# Mutations in an antibody Fv modelled against a Parcubacteria general stress protein

The starting design was an antibody Fv that sat across helices and neighbouring loops and strands of a general stress protein from the Parcubacteria group. All structures and outcomes described here were computed, and none was measured.

Target sequence: MSLFKKTTHLSEILEKSENNTVTIFKYSDDCNTSSKLADDIENKIRERKINPVIYMVTVQTEPVLSKKIEEWFQIKHETPQIIQIQNGKVIYTAHHKEIYVEKFLI

Starting design: VH: EVQLVESGGGLVQPGGSLRLSCAASGFTSDGPNVHWVRQAPGKGLEWVASIFASTGSIYYADSVKGRFTISADTSKNTAYLQMNSLRAEDTAVYYCARATGPYSAQSFAYWGQGTLVTVSS VL: DIQMTQSPSSLSASVGDRVTITCRASQSNPFFVAWYQQKPGKAPKLLIYSNDSLQSGVPSRFSGSRSGTDFTLTISSLQPEDFATYYCQQIDPFSESTFGQGTKVEIK

Predicted complex (target, then binder):
């Protein structure tokens, strides 16, 4: 079972966040840093035996969703990028070297 | 310190055109995301159009699609609303607005003073 | 499209009263509502965003809440400067927005 969810609809992500802490993970197929972060997240999930809700948004395959996330939250697009929400509200965001997995994986 | 100033309103006959401007100052960094909201005399608020210069996305209300064009000049921190084929029901005070900071939904924290457009014979 | 039905359309109240204004969405899942105050001849002023978040500089007597498709603005103790028209706004994730028709709050 994939640890990362996929969708094309921002409304699905927002709706899921009404009852969960939801993490949006902006990912690029052309970015080694994105690939390394994905590995770190998976390793931490396994190590801590947790089941977080994480949506992976790949710029190459979900470009429209990536734009809508940037417009809705008014957070400049980056990859890798983390945007974590509860009840549709941003509680954590970081990109590139500012990302600390310990801060958003509980 | 944050200011939005509309200009370009006036009296125009049905079928005519006007161009509104929204000049922004006091904002720290982003290219303009600008929203136009209108209010007919004695009536409520109606969203008209939005531009997100950073993504290139533009949105229109159904009531104005095909007649109005929103644009931006990021070098001047100014957005424009070109209004063509004007009708009497387009008579309103036109406000430009901008959303709150980066972690909010599109709620309009900043508004200009409004510019009156009157479409009348 | 989601329609917002705002109630009441007007109300009369005295200084010190608790005032409640409601917007009802026609469909489930309007995720955010914003609330605005507007005085005659002035632009609207944002009070509450994201259902229940207080905008900077807005007095704490204003609060917002959601229950299902019902969204509520409450003024816990009405002040003289609060006599105005109030609008709700449904924020669509696809950048559409829909305002309620407004509630005029008048001196009793």
């Amino acid at each position: 079972m994939s640890l990362f969810k996929k969708t094309t609809h921002l409304s699905e992500i927002l709706e899921k966040s009404e009852n969960n802490t939801v993490t949006i993970f902006k990912y690029s197929d052309d970015c080694n840093t994105s690939s390394k972060l994905a590995d770190d997240i998976e390793n931490k999930i396994r190590e801590r035996k947790i089941n977080p809700v994480i949506y992976m948004v790949t710029v190459q395959t979900e470009p429209v969703l990536s734009k809508k996330i940037e417009e809705w939250f008014q957070i400049k697009h980056e990859t890798p990028q983390i945007i974590q929400i509860q009840n549709g509200k941003v509680i954590y965001t970081a990109h590139h070297k500012e990302i600390y997995v310990e801060k958003f994986l509980i | 310190e944050v200011q939005l100033v509309e200009s370009g309103g006036g009296l125009v006959q049905p079928g005519g055109s006007l161009r509104l401007s929204c000049a922004a100052s006091g904002f720290t960094s982003d290219g303009p995301n600008v929203h136009w909201v209108r209010q007919a005399p004695g009536k409520g608020l109606e969203w008209v159009a939005s531009i997100f210069a950073s993504t290139g996305s533009i949105y229109y209300a159904d009531s104005v699609k095909g007649r109005f064009t929103i644009s931006a000049d990021t070098s001047k921190n100014t957005a424009y609303l070109q209004m063509n084929s004007l009708r009497a029901e387009d008579t309103a005070v036109y406000y430009c607005a901008r959303a709150t900071g980066p972690y909010s939904a599109q709620s309009f924290a900043y508004w200009g003073q409004g510019t009156l457009v009157t479409v009348s014979s | 499209d989601i329609q917002m039905t705002q109630s009441p359309s007007s109300l009369s109240a005295s200084v010190g009263d608790r005032v409640t204004i409601t917007c009802r969405a026609s469909q489930s899942n309007p995720f955010f509502v914003a609330w605005y105050q507007q005085k005659p001849g002035k632009a609207p002023k944002l009070l509450i965003y994201s259902n229940d978040s207080l905008q900077s500089g807005v007095p704490s007597r204003f609060s917002g809440s959601r229950s299902g498709t019902d969204f509520t603005l409450t003024i816990s103790s009405l002040q003289p400067e609060d006599f105005a028209t109030y609008y709700c706004q449904q924020i669509d994730p696809f950048s559409e927005s829909t305002f309620g028709q407004g509630t005029k709050v008048e001196i009793k």

Numbering is sequential along each chain. Binder residues are marked HC (heavy chain) or LC (light chain), and unmarked residues belong to the target.

HC Thr55, HC Ser57 and HC Tyr59 hydrogen-bonded to Glu71, while HC Tyr103 lay against Ile75, Val90 and Thr93. LC Phe32, LC Ile91 and LC Pro93 gathered around Trp72, and LC Asp52 paired with Lys89. Each step tested a mutation on the current lead, initially this design.

## Step 1: leucine in place of LC Phe31

LC Phe31, in CDR-L1, rested against the helical residues Leu14 and Glu18. For this binder, leucine here was predicted to be binding-neutral, and the lead was unchanged. The leucine made no lasting target contact, although HC Gln106 now met Trp72. The ring's contacts therefore seemed dispensable, or were offset elsewhere.

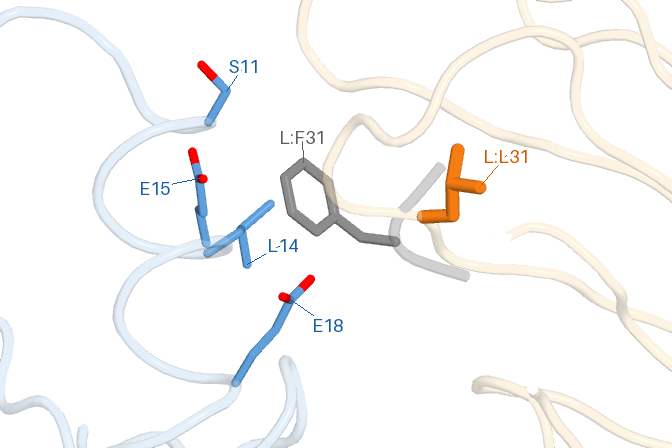
Leucine (orange) in place of LC Phe31 (gray), with target residues Ser11, Leu14, Glu15 and Glu18 in blue. Each close-up shows one of several predicted models, with close polar atoms joined by dashes; a bond that most other predictions lack is treated as absent in the text.

## Step 2: tyrosine in place of HC Phe52

HC Phe52, in CDR-H2, lay against Glu71. With tyrosine, predicted affinity was neither appreciably raised nor lowered, and phenylalanine stayed. The new ring covered Glu71 too, probably serving the same purpose. Elsewhere, HC Pro102 gained contact with Gln74, and HC Thr55 lost a backbone hydrogen bond to Lys67.

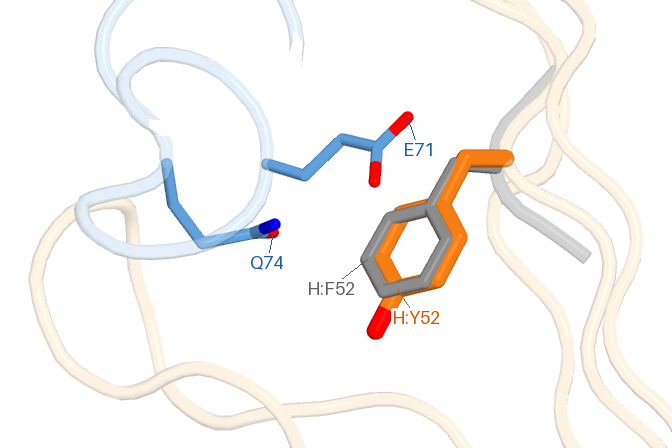
Tyrosine in place of HC Phe52, shown with Glu71 and Gln74.

## Step 3: tyrosine in place of LC Asp52

LC Asp52, in CDR-L2, formed a salt bridge with Lys89 on a target strand. When introduced, tyrosine severely impaired predicted binding and was discarded. The variant could not be placed reliably on the target. A bulky, neutral ring cannot reproduce the charge pairing, which may explain the loss.

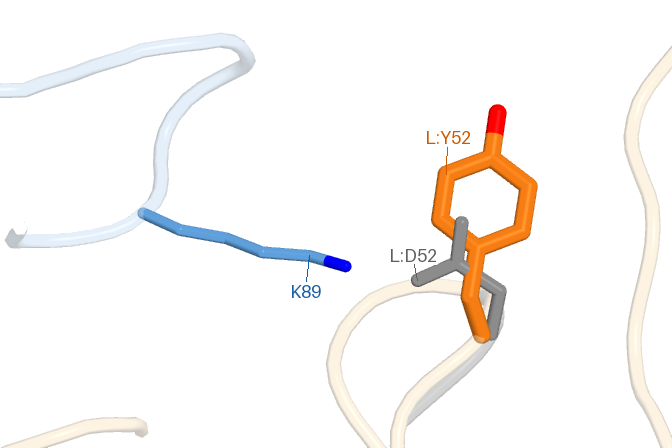
Tyrosine in place of LC Asp52, overlaid on the earlier pose beside Lys89.

## Step 4: arginine in place of HC Tyr59

HC Tyr59, in CDR-H2, hydrogen-bonded to Glu71. Arginine was predicted to hinder binding greatly and was not kept. No dependable binding arrangement emerged. Although arginine can pair with glutamate, its flexible chain may have been a poor substitute for a hydroxyl positioned by a rigid ring.

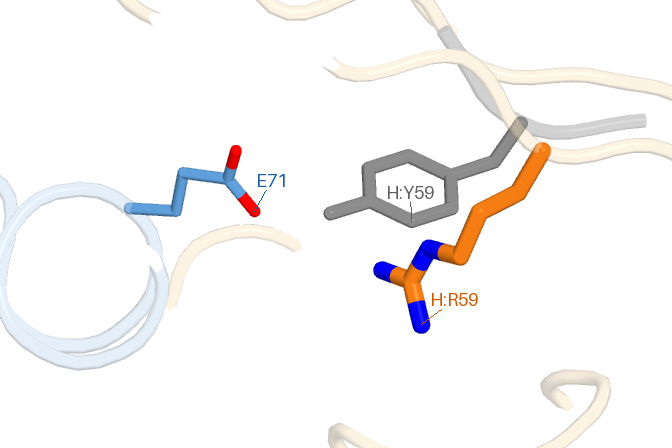
Arginine in place of HC Tyr59, shown with Glu71.

## Step 5: glutamine in place of HC Ser57

HC Ser57, in the same loop, also hydrogen-bonded to Glu71. Relative to the current lead, glutamine sharply lowered predicted affinity, so serine remained. The variant's position on the target was uncertain. Glutamine can donate hydrogen bonds, but it may have been too long for this closely grouped site.

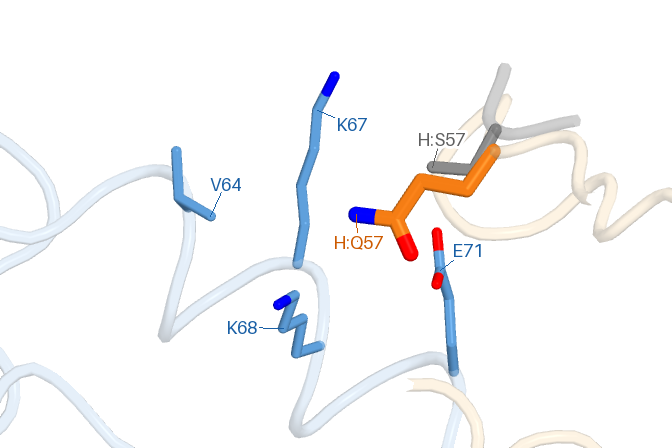
Glutamine in place of HC Ser57, overlaid on the earlier pose with Val64, Lys67, Lys68 and Glu71.

## Step 6: leucine in place of HC Ala99

HC Ala99, in CDR-H3, only grazed the loop residue Gln74. Leucine improved predicted binding, and this variant became the current lead. The leucine packed against Gln74, and HC Gln106 gained contact with Trp72. The larger side chain probably filled space that alanine had left open.

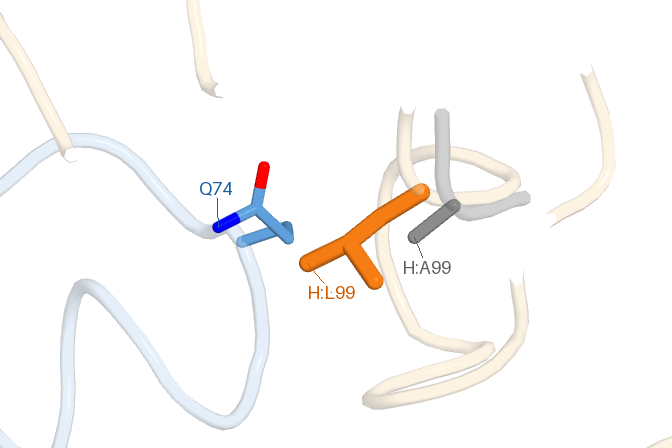
Leucine in place of HC Ala99, shown with Gln74.

## Step 7: threonine in place of LC Ser50

In the current lead, LC Ser50 of CDR-L2 made only slight contact with Lys89. Threonine was predicted to be binding-neutral and was not adopted. It sat against Lys89, while HC Gln106 bonded to the Glu71 backbone, LC Phe32 reached Leu14 and LC Phe94 reached Leu10. The contacts did not explain why these additions brought no gain.

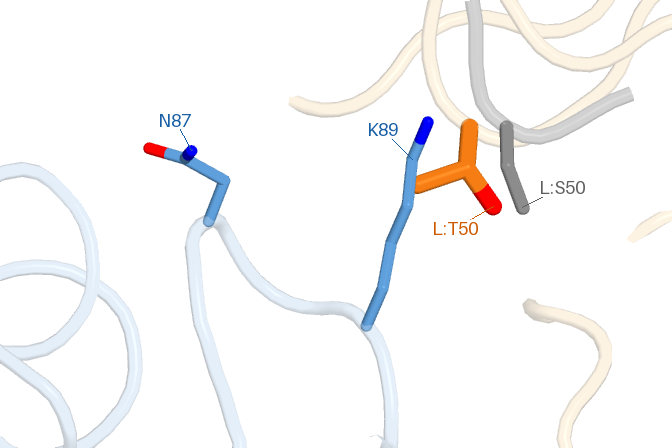
Threonine in place of LC Ser50, shown with Asn87 and Lys89.

## Step 8: leucine in place of HC Gly31

HC Gly31, in CDR-H1, had no persistent target contact. Leucine raised predicted affinity and was carried forward alongside HC Leu99. It nestled against Glu70, Gln74, Ile75 and Lys76. HC Gln106 gained a hydrogen bond to the Glu71 backbone, while HC Thr55 lost its backbone bond to Lys67. The benefit probably came from covering an unused patch, where even charged residues offer nonpolar stretches of side chain.

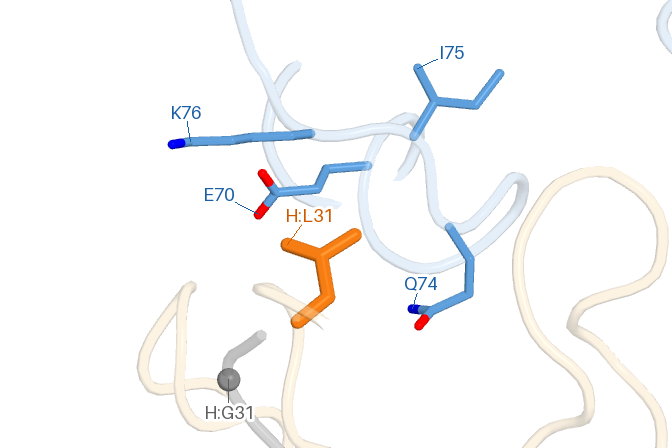
Leucine in place of HC Gly31, shown with Glu70, Gln74, Ile75 and Lys76.

## Step 9: arginine in place of HC Phe52

HC Phe52 still lay against Glu71. When introduced, arginine greatly impaired predicted binding and was dropped. The complex could not be modelled with confidence. Since tyrosine had been tolerated, this position appeared to need an aromatic ring more than a charge complementary to Glu71.

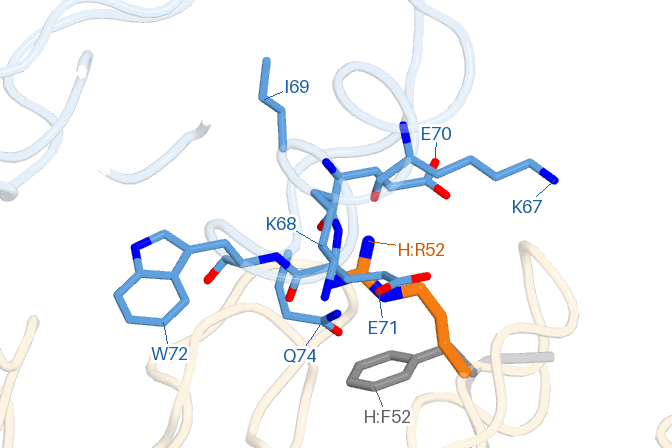
Arginine in place of HC Phe52, overlaid on the earlier pose with Lys67, Lys68, Glu70, Glu71, Trp72 and Gln74.

## Step 10: tyrosine in place of HC Ser57

HC Ser57 had retained its hydrogen bond to Glu71. Tyrosine was predicted to hinder binding severely, and the lead stood. The ring touched Lys67, Lys68 and Glu71, but the hydrogen bond was gone. HC Tyr59 stopped packing against Glu71 and HC Asp30 lost a salt bridge with Lys76, although LC Phe94 reached Leu10. Together with the glutamine result, this suggested a need for a small hydrogen-bond donor.

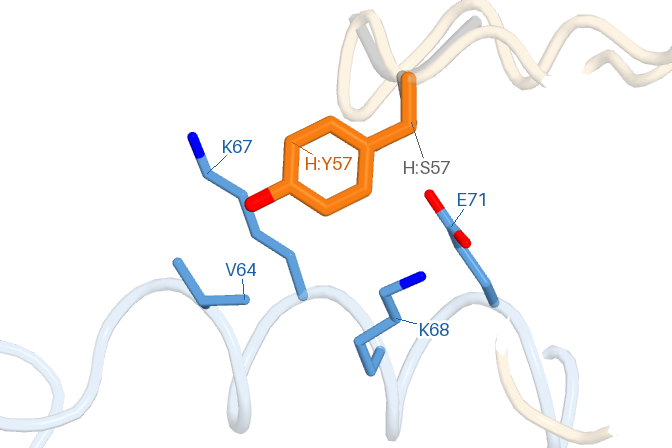
Tyrosine in place of HC Ser57, shown with Val64, Lys67, Lys68 and Glu71.

## Step 11: glutamine in place of HC Leu31

HC Leu31 covered Glu70, Gln74, Ile75 and Lys76. Relative to the current lead, glutamine lowered predicted affinity, so leucine was retained. Glutamine hydrogen-bonded to Glu70 and kept the other contacts except Ile75. The salt bridge from HC Asp30 to Lys76 disappeared, and LC Pro93 left Leu14 while gaining a backbone hydrogen bond to Lys68. Nonpolar packing that included Ile75 seemed more valuable here than an added polar bond.

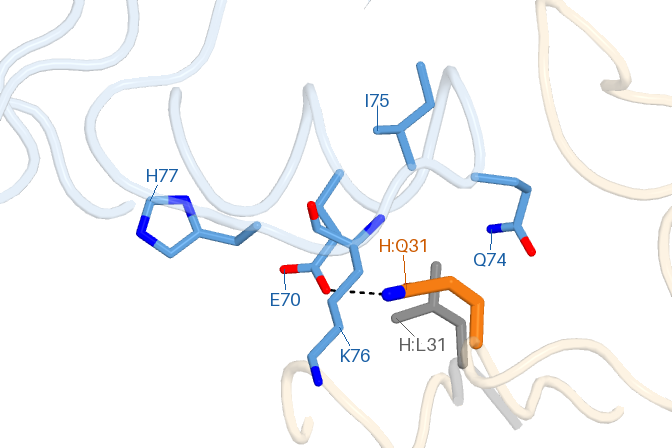
Glutamine in place of HC Leu31, shown with Glu70, Gln74, Ile75, Lys76 and His77.

## Step 12: glutamate in place of LC Phe94

In the current lead, LC Phe94 of CDR-L3 leaned against the helical residue Ser11. Glutamate improved predicted binding and joined the two leucines in a new lead. It stayed against Ser11 and hydrogen-bonded to both its side chain and its backbone, while LC Pro93 gained a backbone bond to Lys68. The carboxylate probably satisfied polar groups that the phenyl ring could only cover.

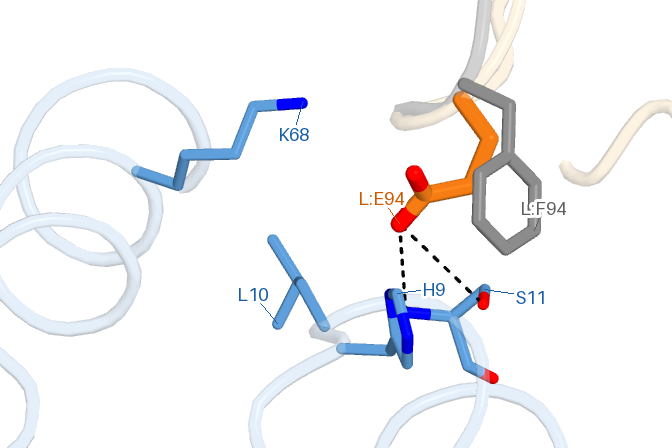
Glutamate in place of LC Phe94, shown with His9, Leu10, Ser11 and Lys68.

## Step 13: leucine in place of LC Ile91

LC Ile91, in CDR-L3, packed against Trp72. Leucine was predicted to be binding-neutral and was not kept. It only brushed Trp72, and LC Glu94 lost its bond to the Ser11 side chain. Other residues surrounding Trp72 may have cushioned the change.

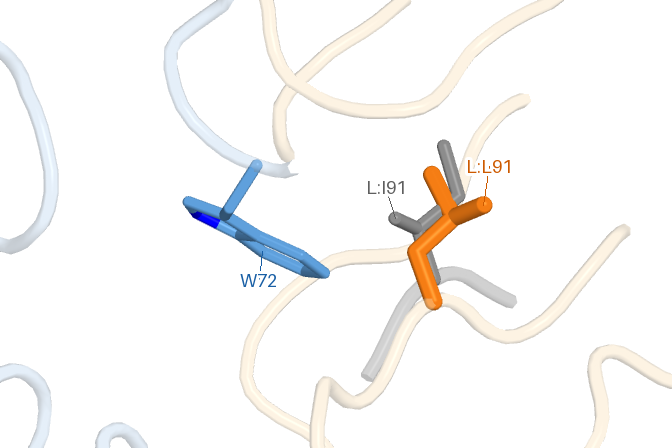
Leucine in place of LC Ile91, shown with Trp72.

## Step 14: glutamate in place of HC Pro102

HC Pro102, in CDR-H3, scarcely touched Phe73 and Gln74. Glutamate neither raised nor lowered predicted affinity appreciably, and proline stayed. Contact with both residues remained marginal, suggesting that this side chain contributed little directly.

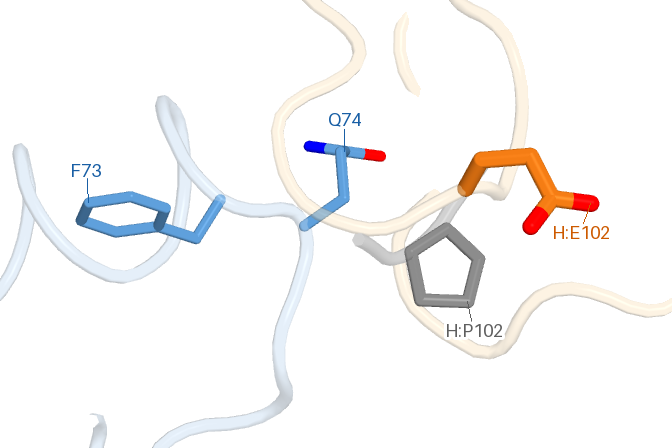
Glutamate in place of HC Pro102, shown with Phe73 and Gln74.

## Step 15: serine in place of LC Asp92

LC Asp92, in CDR-L3, made glancing contact with Trp72. When introduced, serine had essentially no effect on predicted binding, and the lead was unchanged. Serine was equally peripheral to Trp72, so the charge here appeared unimportant.

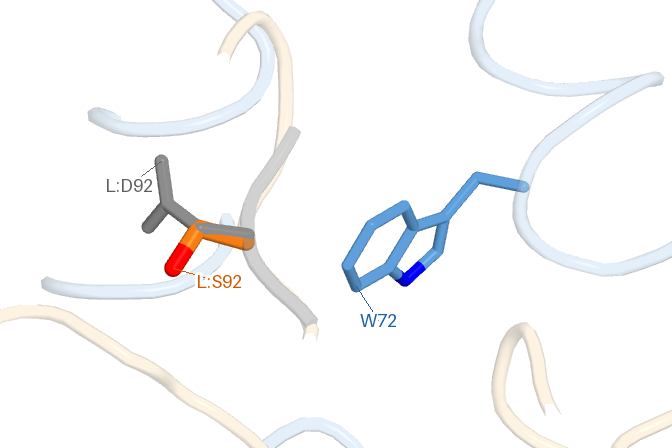
Serine in place of LC Asp92, shown with Trp72.

## The final design

The best design was the lead from step 12, carrying HC Leu31, HC Leu99 and LC Glu94. It was predicted to bind far better than the starting design, and its interface was modelled with confidence.

Final design: VH: EVQLVESGGGLVQPGGSLRLSCAASGFTSDLPNVHWVRQAPGKGLEWVASIFASTGSIYYADSVKGRFTISADTSKNTAYLQMNSLRAEDTAVYYCARLTGPYSAQSFAYWGQGTLVTVSS VL: DIQMTQSPSSLSASVGDRVTITCRASQSNPFFVAWYQQKPGKAPKLLIYSNDSLQSGVPSRFSGSRSGTDFTLTISSLQPEDFATYYCQQIDPESESTFGQGTKVEIK

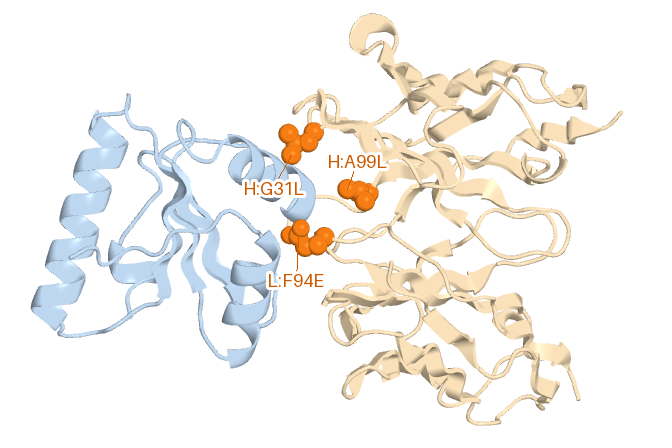
The final complex, with the target in pale blue, the binder in pale orange and the side chains that differ from the start as orange spheres.

## What this target wants from a binder

The predictions favoured a close-fitting group around Glu71: an aromatic ring at HC position 52, a small serine at HC 57 and tyrosine at HC 59. They also favoured aspartate at LC 52, opposite Lys89. Trp72 remained surrounded by LC Phe32, LC Ile91, LC Pro93 and HC Gln106, and HC Tyr103 stayed against Ile75, Val90 and Thr93, although of these binder residues only LC Ile91 was varied.

Predicted gains came from leucines at HC 31 and HC 99, packed against the loop around Gln74, and from glutamate at LC 94, accepting hydrogen bonds from Ser11. The predictions argued against arginine at HC 52 or HC 59 despite the nearby acid, larger side chains at HC 57, glutamine instead of leucine at HC 31, and exchanging the LC 52 carboxylate for a bulky neutral ring.